Q: How can a small helical protein cover an oily patch while accommodating the positive charges along its rim? That is the problem at this site on a BACK domain-containing protein from Onchocerca.

Target: MKTMVLVELASQKTDALIQALIIVGSERSIFGGLMARQKIERIAAAKFQDIVQHKLFGSIPPIIFANIISRCDLHIEKEIDVVDAGIAWICQQEKSLISSALVFSRIRSAFLSRGDRNTIQERFKTLPNGEKARILIKYFIFNLN

Starting minibinder: MSRYTELEGLKILLKTMIKMYIKNGISEEEFMDFLEETKEESSDNEEMQKLVENIKKFVKKGKLDKLKKMSPEQLDKAIDELLEEEEKQ

Predicted complex (target, then binder):
């Protein structure tokens, strides 16, 4: 698939954007290289709420999601929205400890208020009884401090 | 992206686990269980398995005890240096 077609479709439709994110994360360089990946990640950052709401959000590869949430032009209102997105990403599809650590390390704790931190702790209590999900949130909460 | 990205994630995970252990947030038994799970997640990467195994040996030999006395700034740097050294073993 040609890089320009992929980028153009991704800018027009969320389904195409999600597929592009999955594709660029699974194969390196052969599919258009670093520039195509960065363009698609930028589109995803601009349309962040649309991708978080998508049924295949949890299929976005860890490094691609980590890159998106690390961008300074990420279109969010508050950093706690990134925490919520990370939790949704894990809950839609089980993640390894390594993948989860990579993603959650990109959350900027300096932008989380005391109220935000309390809210995160309350959300931890309502998570499903998945041992990996609880372990990952425990690690994340511990390292916020 | 694949190999280097996984190694980056592994180092972040190990650093987090070491900090929790040093601050008594997890027991040695819990730490060893997490290290074994992490090694299983790295089953297709000999370099990553070796790094995890080196950390397990470090824990068993009590070599992390010096880290308990460090300031937060000293601790972050010491852990980064430890992981870089053990990656090369």
């Amino acid at each position: 698939m040609k890089t320009m077609v992929l980028v153009e479709l991704a800018s027009q439709k969320t389904d195409a954007l999600i597929q592009a994110l999955i594709i660029v994360g699974s194969e390196r360089s052969i599919f258009g290289g670093l520039m195509a990946r960065q363009k698609i990640e930028r589109i995803a950052a601009a349309k962040f709420q649309d991708i978080v709401q998508h049924k295949l959000f949890g299929s976005i590869p860890p490094i691609i999601f980590a890159n998106i949430i690390s961008r300074c032009d990420l279109h969010i209102e508050k950093e706690i929205d990134v925490v919520d997105a990370g939790i949704a990403w894990i809950c839609q599809q089980e993640k390894s400890l390594i993948s989860s650590a990579l993603v959650f390390s990109r959350i900027r704790s300096a932008f989380l208020s005391r109220g935000d931190r309390n809210t995160i702790q309350e959300r931890f209590k309502t998570l499903p009884n998945g041992e990996k999900a609880r372990i990952l949130i425990k690690y994340f909460i511990f390292n916020l401090n | 992206m694949s190999r280097y990205t996984e190694l980056e994630g592994l180092k972040i995970l190990l650093k987090t686990m070491i900090k929790m252990y040093i601050k008594n947030g997890i027991s040695e038994e819990e730490f060893m269980d997490f290290l074994e799970e992490t090694k299983e997640e790295s089953s297709d990467n000999e370099e990553m398995q070796k790094l995890v195994e080196n950390i397990k040996k470090f824990v068993k030999k009590g070599k992390l005890d010096k880290l308990k006395k460090m300031s937060p700034e000293q601790l972050d740097k010491a852990i980064d240096e430890l992981l870089e050294e053990e990656e090369k073993q």

A: The binder lays its first two helices against the target's Leu97, Ile98, Leu102 and Tyr139, with target Arg106 and Lys132 alongside. All structures and binding effects here are computed, not measured.

Q: Binder Thr16 touches target Tyr139 and Asn143, Gly25 grazes Lys138 and Phe142, and Glu37 meets Leu97 and pairs with Lys132. Is Thr16Ser/Gly25Val/Glu37Pro predicted to bind more strongly?

A: No, it appears weaker. Ser16 hydrogen-bonds to target Asn143 and Val25 reaches Phe142, but Pro37 loses contact. The binder shifts, breaking its Glu8 salt bridge to target Arg106. Proline may disturb the second helix.

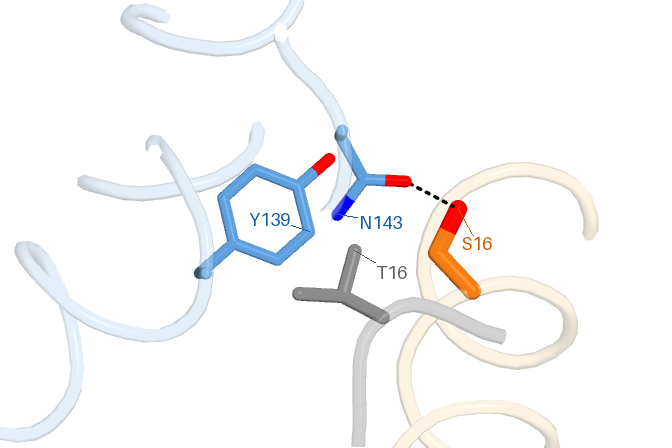
Thr16Ser near target Tyr139 and Asn143, with the old side chain gray, the new orange and target residues blue. The close-ups each come from a single predicted structure, whose polar contacts are dashed; the description keeps to bonds found in a majority of the models.

Q: Binder Arg3 and Leu82 have no steady target contact. If I introduce Arg3Asn/Leu82Ile, does predicted binding go down?

A: No, it goes up, and this becomes the parent sequence. Asn3 only brushes target Arg28 and Ile82 stays clear, so contacts offer little explanation.

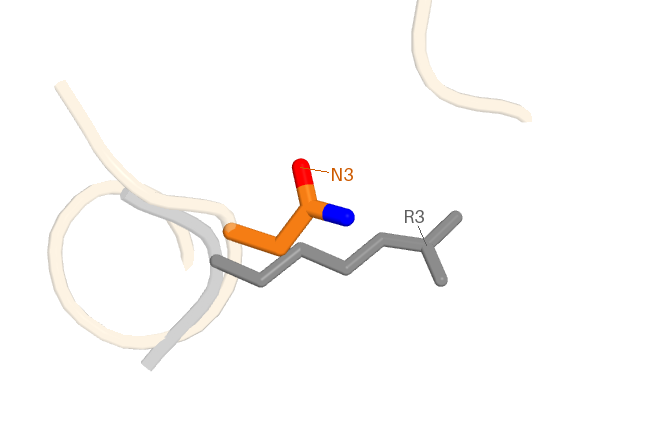
Arg3Asn, with no target residue close enough to draw.

Q: Binder Lys19 grazes target Tyr139, and Met20 rests against it. Does Lys19Arg/Met20Phe make the modelled binder less sticky?

A: Yes, much less. Arg19 brushes target Asn143, and Phe20 sits against Phe142 instead of Tyr139. A rigid ring may fit worse than flexible methionine.

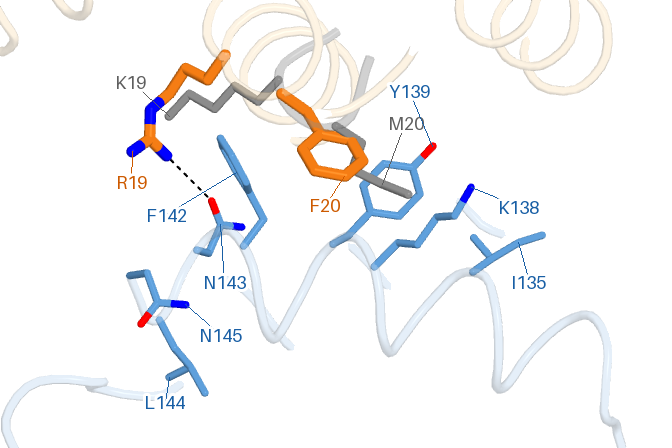
Met20Phe and Lys19Arg near target Tyr139, Phe142 and Asn143.

Q: Binder Ser2 touches target Arg28, Thr5 touches Ile63, and Pro72 has no steady partner. Does Ser2Ile/Thr5Arg/Pro72Gln retain less predicted affinity than the parent sequence?

A: Yes, far less. Ile2 and Gln72 make no lasting contact. Arg5 keeps target Ile63 but approaches target Arg37, suggesting charge repulsion.

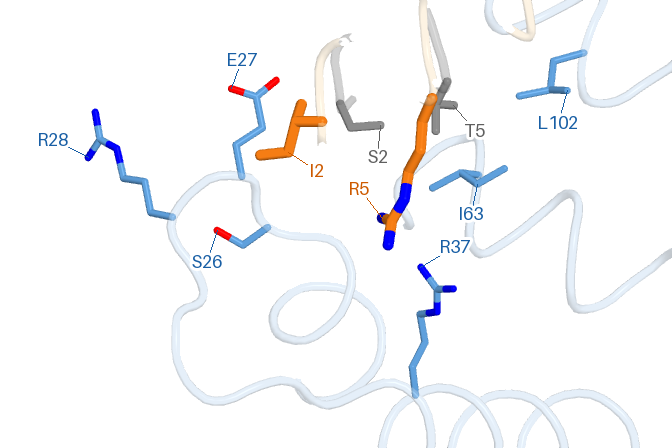
Thr5Arg and Ser2Ile near target Arg28, Arg37 and Ile63.

Q: Binder Thr16 now contacts target Tyr139 and Phe140, while Glu37 still meets Leu97 and Lys132. Is Thr16Val/Glu37Leu expected to bind more strongly?

A: No, it appears weaker. Val16 keeps only target Tyr139, and Leu37 only Leu97. Losing the salt bridge to Lys132 plausibly contributes.

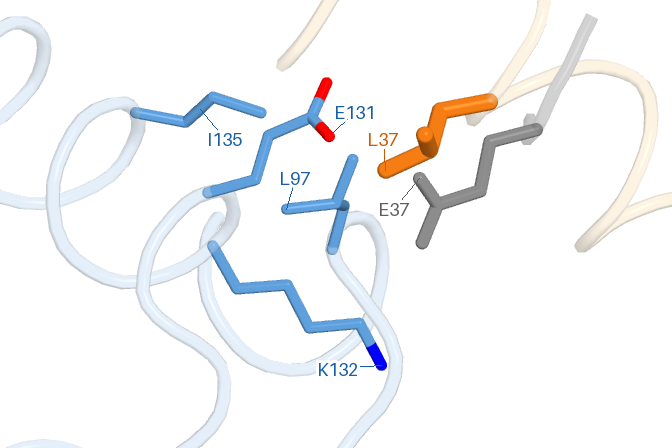
Glu37Leu near target Leu97 and Lys132.

Q: Binder Ile12 nestles among target Ala101, Leu102, Ser105 and Phe140, and Met20 meets Tyr139. Binder Glu41 lies against target Ser96 and Leu97, hydrogen-bonding to the backbone of Leu97 and Ile98. With Ile12Leu/Met20His/Glu41Leu, does computed binding fall?

A: Yes, sharply, and the binder docks differently. Leu12 meets target Ile63 and Leu102, His20 meets Leu144, and Leu41 keeps Leu97. Leucine's side chain cannot hydrogen-bond, which may remove an anchor at 41.

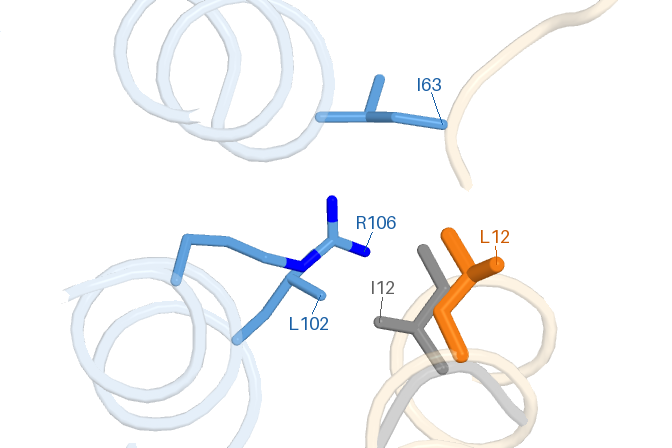
Ile12Leu near target Ile63, Leu102 and Arg106, with the old binder overlaid on the new pose.

Q: Binder Glu8 touches target Leu102 and pairs with Arg106, Glu41 holds the target backbone, and Pro72 has no partner. Is Glu8Val/Glu41Ile/Pro72Tyr predicted to be less sticky?

A: Yes, much less, with no reliable docking arrangement. Hydrocarbon side chains replace two carboxylates, probably sacrificing polar contacts that orient the helices.

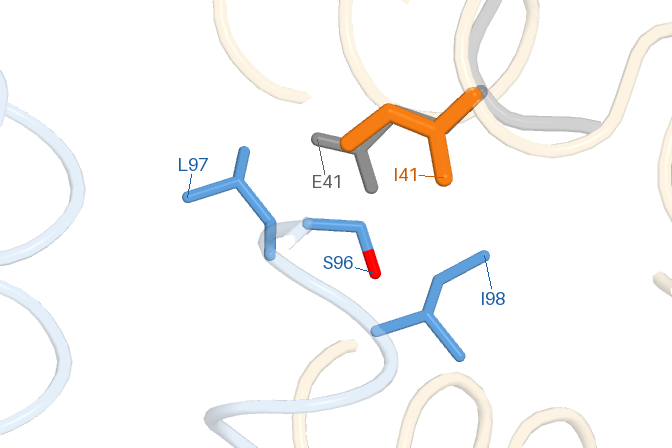
Glu41Ile near target Ser96, Leu97 and Ile98, overlaid on the earlier pose.

Q: Binder Gly9 lightly touches target Ile98, Ala101 and Leu102, Asp33 grazes Lys132, and Ser42 grazes Ile98. Does Gly9Asp/Asp33Asn/Ser42Asp retain less modelled affinity?

A: Yes, far less, and its placement is uncertain. Both new aspartates would face oily surface, where shedding water from a charge is costly.

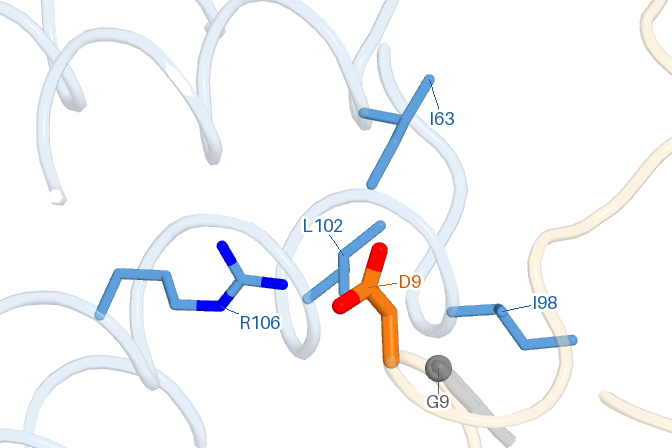
Gly9Asp near target Ile98 and Leu102, overlaid on the earlier pose.

Q: Binder Leu13 sits among target Leu97, Ile98, Ala101 and Leu136, and Glu37 reaches Leu97 and Lys132. Is Leu13Lys/Glu37Asp predicted to bind more strongly?

A: No, it appears much weaker, without a dependable binding mode. Burying lysine in that nonpolar hollow is the likelier problem, though aspartate's shorter reach could also matter.

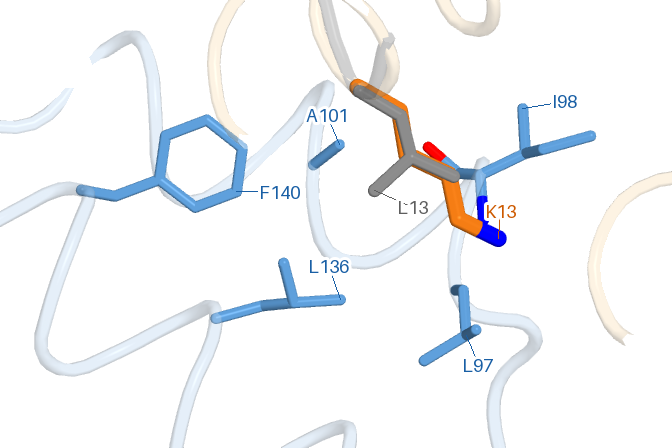
Leu13Lys near target Leu97, Ile98, Ala101 and Leu136, overlaid on the earlier pose.

Q: Binder Asn3 brushes target Arg28, and Phe34 lies against Lys132 and Ile135. If I introduce Asn3Arg/Phe34Ile, does predicted binding go down?

A: Yes, it drops. Arg3 finds no steady partner and Ile34 just reaches target Leu97. Lost ring packing may hurt, but so may undoing part of the earlier gain.

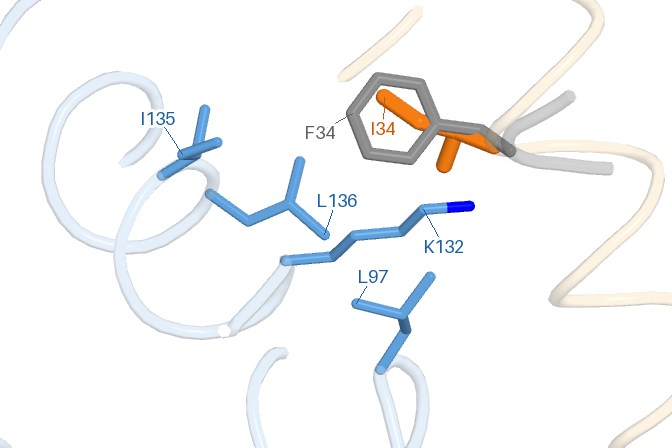
Phe34Ile near target Leu97, Lys132 and Ile135.

Q: Binder Glu8 meets target Leu102 and Arg106, Asp33 skims Lys132, and Phe34 covers Lys132 and Ile135. Does Glu8Lys/Asp33Phe/Phe34Trp make the modelled binder less sticky?

A: Yes, less sticky. Trp34 contacts target Leu97, Glu131 and Ile135, and Phe33 grazes Glu131. Lys8 faces the like-charged target Arg106, and binder Glu37 loses its salt bridge, probably outweighing the new packing.

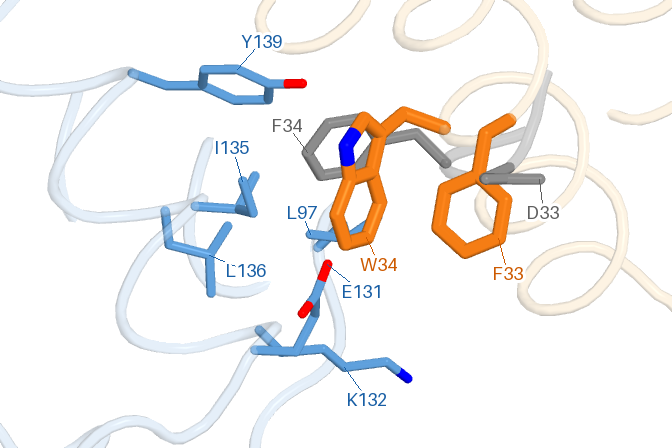
Phe34Trp and Asp33Phe near target Leu97, Glu131, Lys132 and Ile135.

Q: Binder Leu10 touches target Ile98, Ile12 sits by Ala101, Leu102 and Phe140, and Lys19 grazes Tyr139. Does Leu10Phe/Ile12Lys/Lys19Phe retain less predicted affinity?

A: Yes, far less, and no convincing complex emerges. Lys12 would put charge into a largely oily pocket, though either new ring could share the blame.

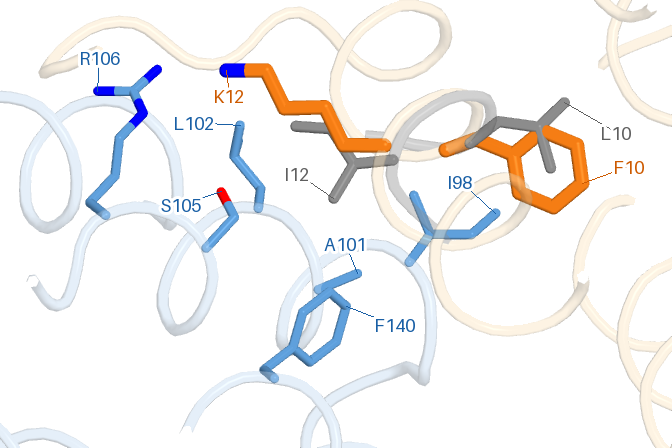
Ile12Lys and Leu10Phe near target Ile98, Leu102 and Phe140, overlaid on the earlier pose.

Q: Binder Leu10 and Ile12 together cover target Ile98, Ala101, Leu102, Ser105 and Phe140. Is Leu10Lys/Ile12Ala expected to bind more strongly?

A: No, it appears much weaker, with no trustworthy placement. Alanine likely underfills the pocket, while lysine brings charge beside target Ile98.

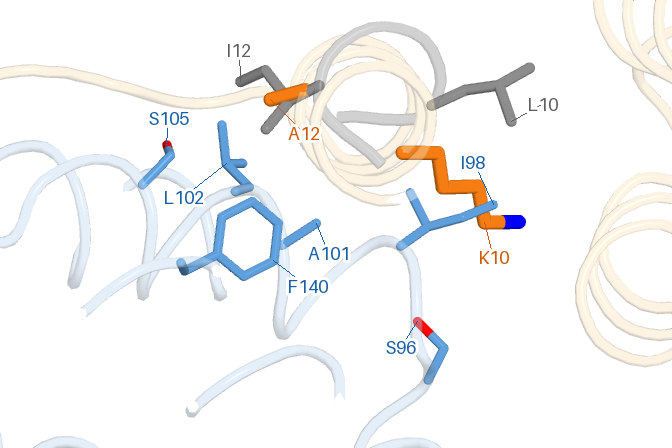
Ile12Ala and Leu10Lys near target Ile98, Ala101 and Leu102, overlaid on the earlier pose.

Q: Binder Lys19 skims target Tyr139, and Phe34 rests on Lys132 and Ile135. With Lys19Glu/Phe34Glu, does computed binding fall?

A: Yes, steeply, and the docking is unresolved. Although target Lys132 is nearby, glutamate probably cannot replace a ring covering Ile135.

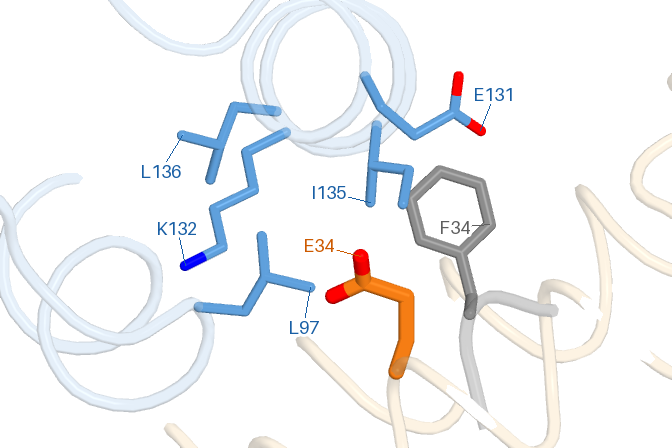
Phe34Glu near target Lys132 and Ile135, overlaid on the earlier pose.

Q: Binder Met1 brushes target Pro62, Ile98, Ser99 and Leu102, while Leu13 fills the hollow by Leu97 and Leu136. Is Met1Arg/Leu13Phe predicted to be less sticky?

A: Yes, much less, with no reliable arrangement. Phenylalanine may crowd the hollow, but its effect cannot be separated from the new terminal arginine's.

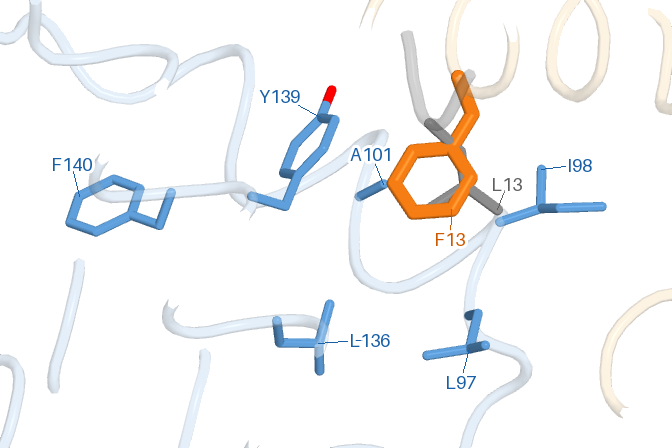
Leu13Phe near target Leu97, Ala101 and Leu136.

Q: Binder Leu13 occupies that hollow, Thr16 meets target Tyr139 and Phe140, and Glu41 bonds to the backbone of Leu97 and Ile98. Does Leu13Phe/Thr16Arg/Glu41Asp retain less modelled affinity?

A: Yes, it retains less. Phe13 touches target Ala101 and Tyr139, and Arg16 keeps Tyr139. Asp41 pairs with target Lys132 but loses the bond to Ile98. The binder shifts, perhaps to accommodate the added bulk, and its Glu8 leaves target Arg106.

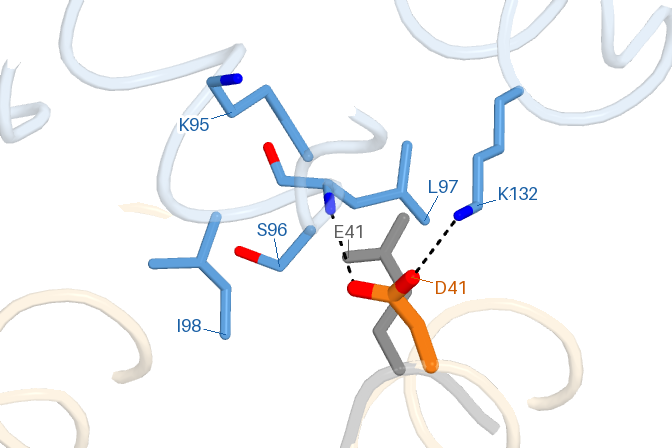
Glu41Asp near target Leu97, Ile98 and Lys132, with the old binder overlaid on the new pose.

Q: Binder Met1 lightly touches the target's Leu102 region, and Lys19 grazes Tyr139. Is Met1Asp/Lys19Phe predicted to bind more strongly?

A: No, it appears much weaker. Phe19 rests against target Tyr139 and Leu144, while Asp1 brushes Glu27. Those neighboring acids may repel, but the contacts hardly explain so large a loss.

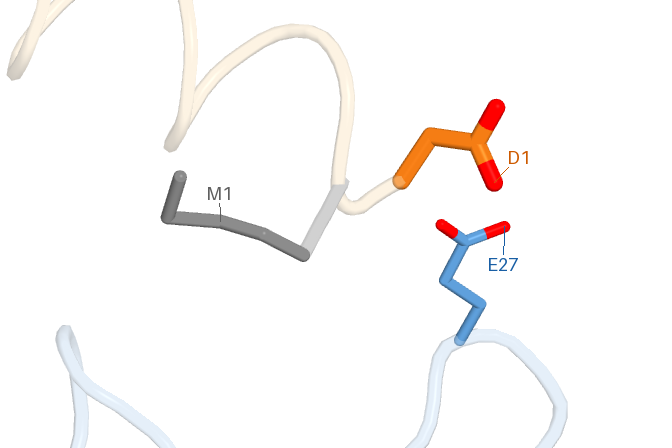
Met1Asp near target Glu27, with the old binder overlaid on the new pose.

Q: Binder Ser2 touches target Arg28, Thr5 touches Ile63, and Thr16 meets Tyr139 and Phe140. If I introduce Ser2Pro/Thr5Asp/Thr16Ala, does predicted binding go down?

A: No, it goes up, making this the parent sequence. Pro2 loses contact, Asp5 keeps target Ile63, and Ala16 keeps both rings. Binder Met20 gains target Ile135, and binder Asp33 pairs with Lys132. Small, helix-friendly alanine may allow closer seating, and aspartate may suit the positive surroundings, but neither is tested alone.

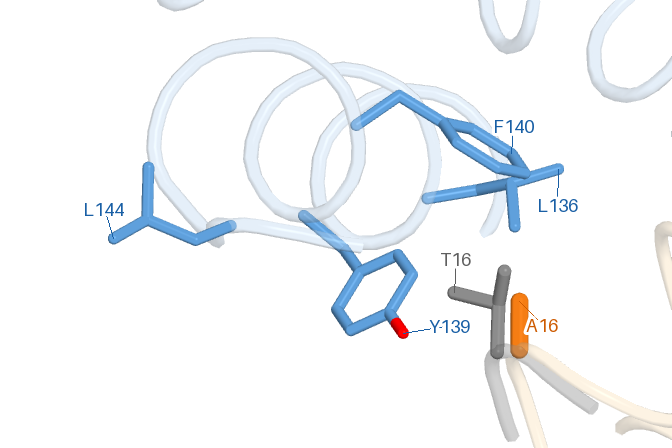
Thr16Ala near target Tyr139 and Phe140.

Q: Which candidate is best overall?

A: That one, carrying Ser2Pro/Arg3Asn/Thr5Asp/Thr16Ala/Leu82Ile. It is predicted to bind far better than the starting design, with a confidently modelled interface.

Final sequence: MPNYDELEGLKILLKAMIKMYIKNGISEEEFMDFLEETKEESSDNEEMQKLVENIKKFVKKGKLDKLKKMSPEQLDKAIDEILEEEEKQ

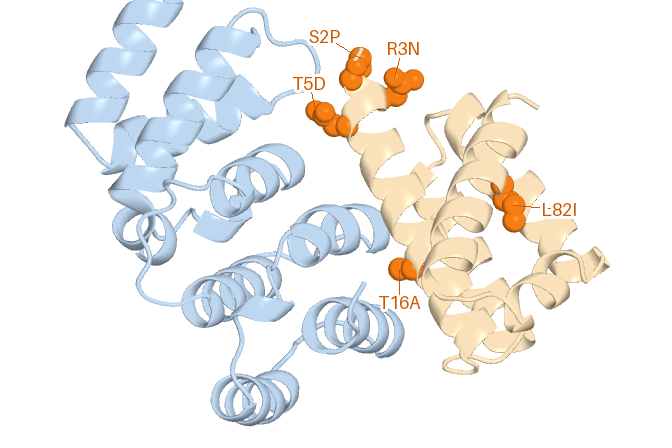
The final complex, with the target pale blue, the binder pale orange and substituted side chains as orange spheres.

Q: What does this target want from a binder?

A: The predictions favor a snug nonpolar center. Binder Ile12 and Leu13 cover the target surface around Leu97, Ile98, Ala101 and Leu102. A small side chain at binder position 16 faces target Tyr139 and Phe140, while binder Met20 and Phe34 cover target Ile135.

Around that center they favor acids: binder Glu8 for target Arg106, binder Asp33 and Glu37 for target Lys132, and binder Glu41 for the target backbone at Leu97 and Ile98.

They disfavor charge at binder positions 9, 10, 12, 13 and 34, positive charge at 5 and 8, extra bulk at 13 and 20, and loss of the carboxylates at 37 and 41. Because every candidate combines substitutions, these preferences for individual positions remain inferences.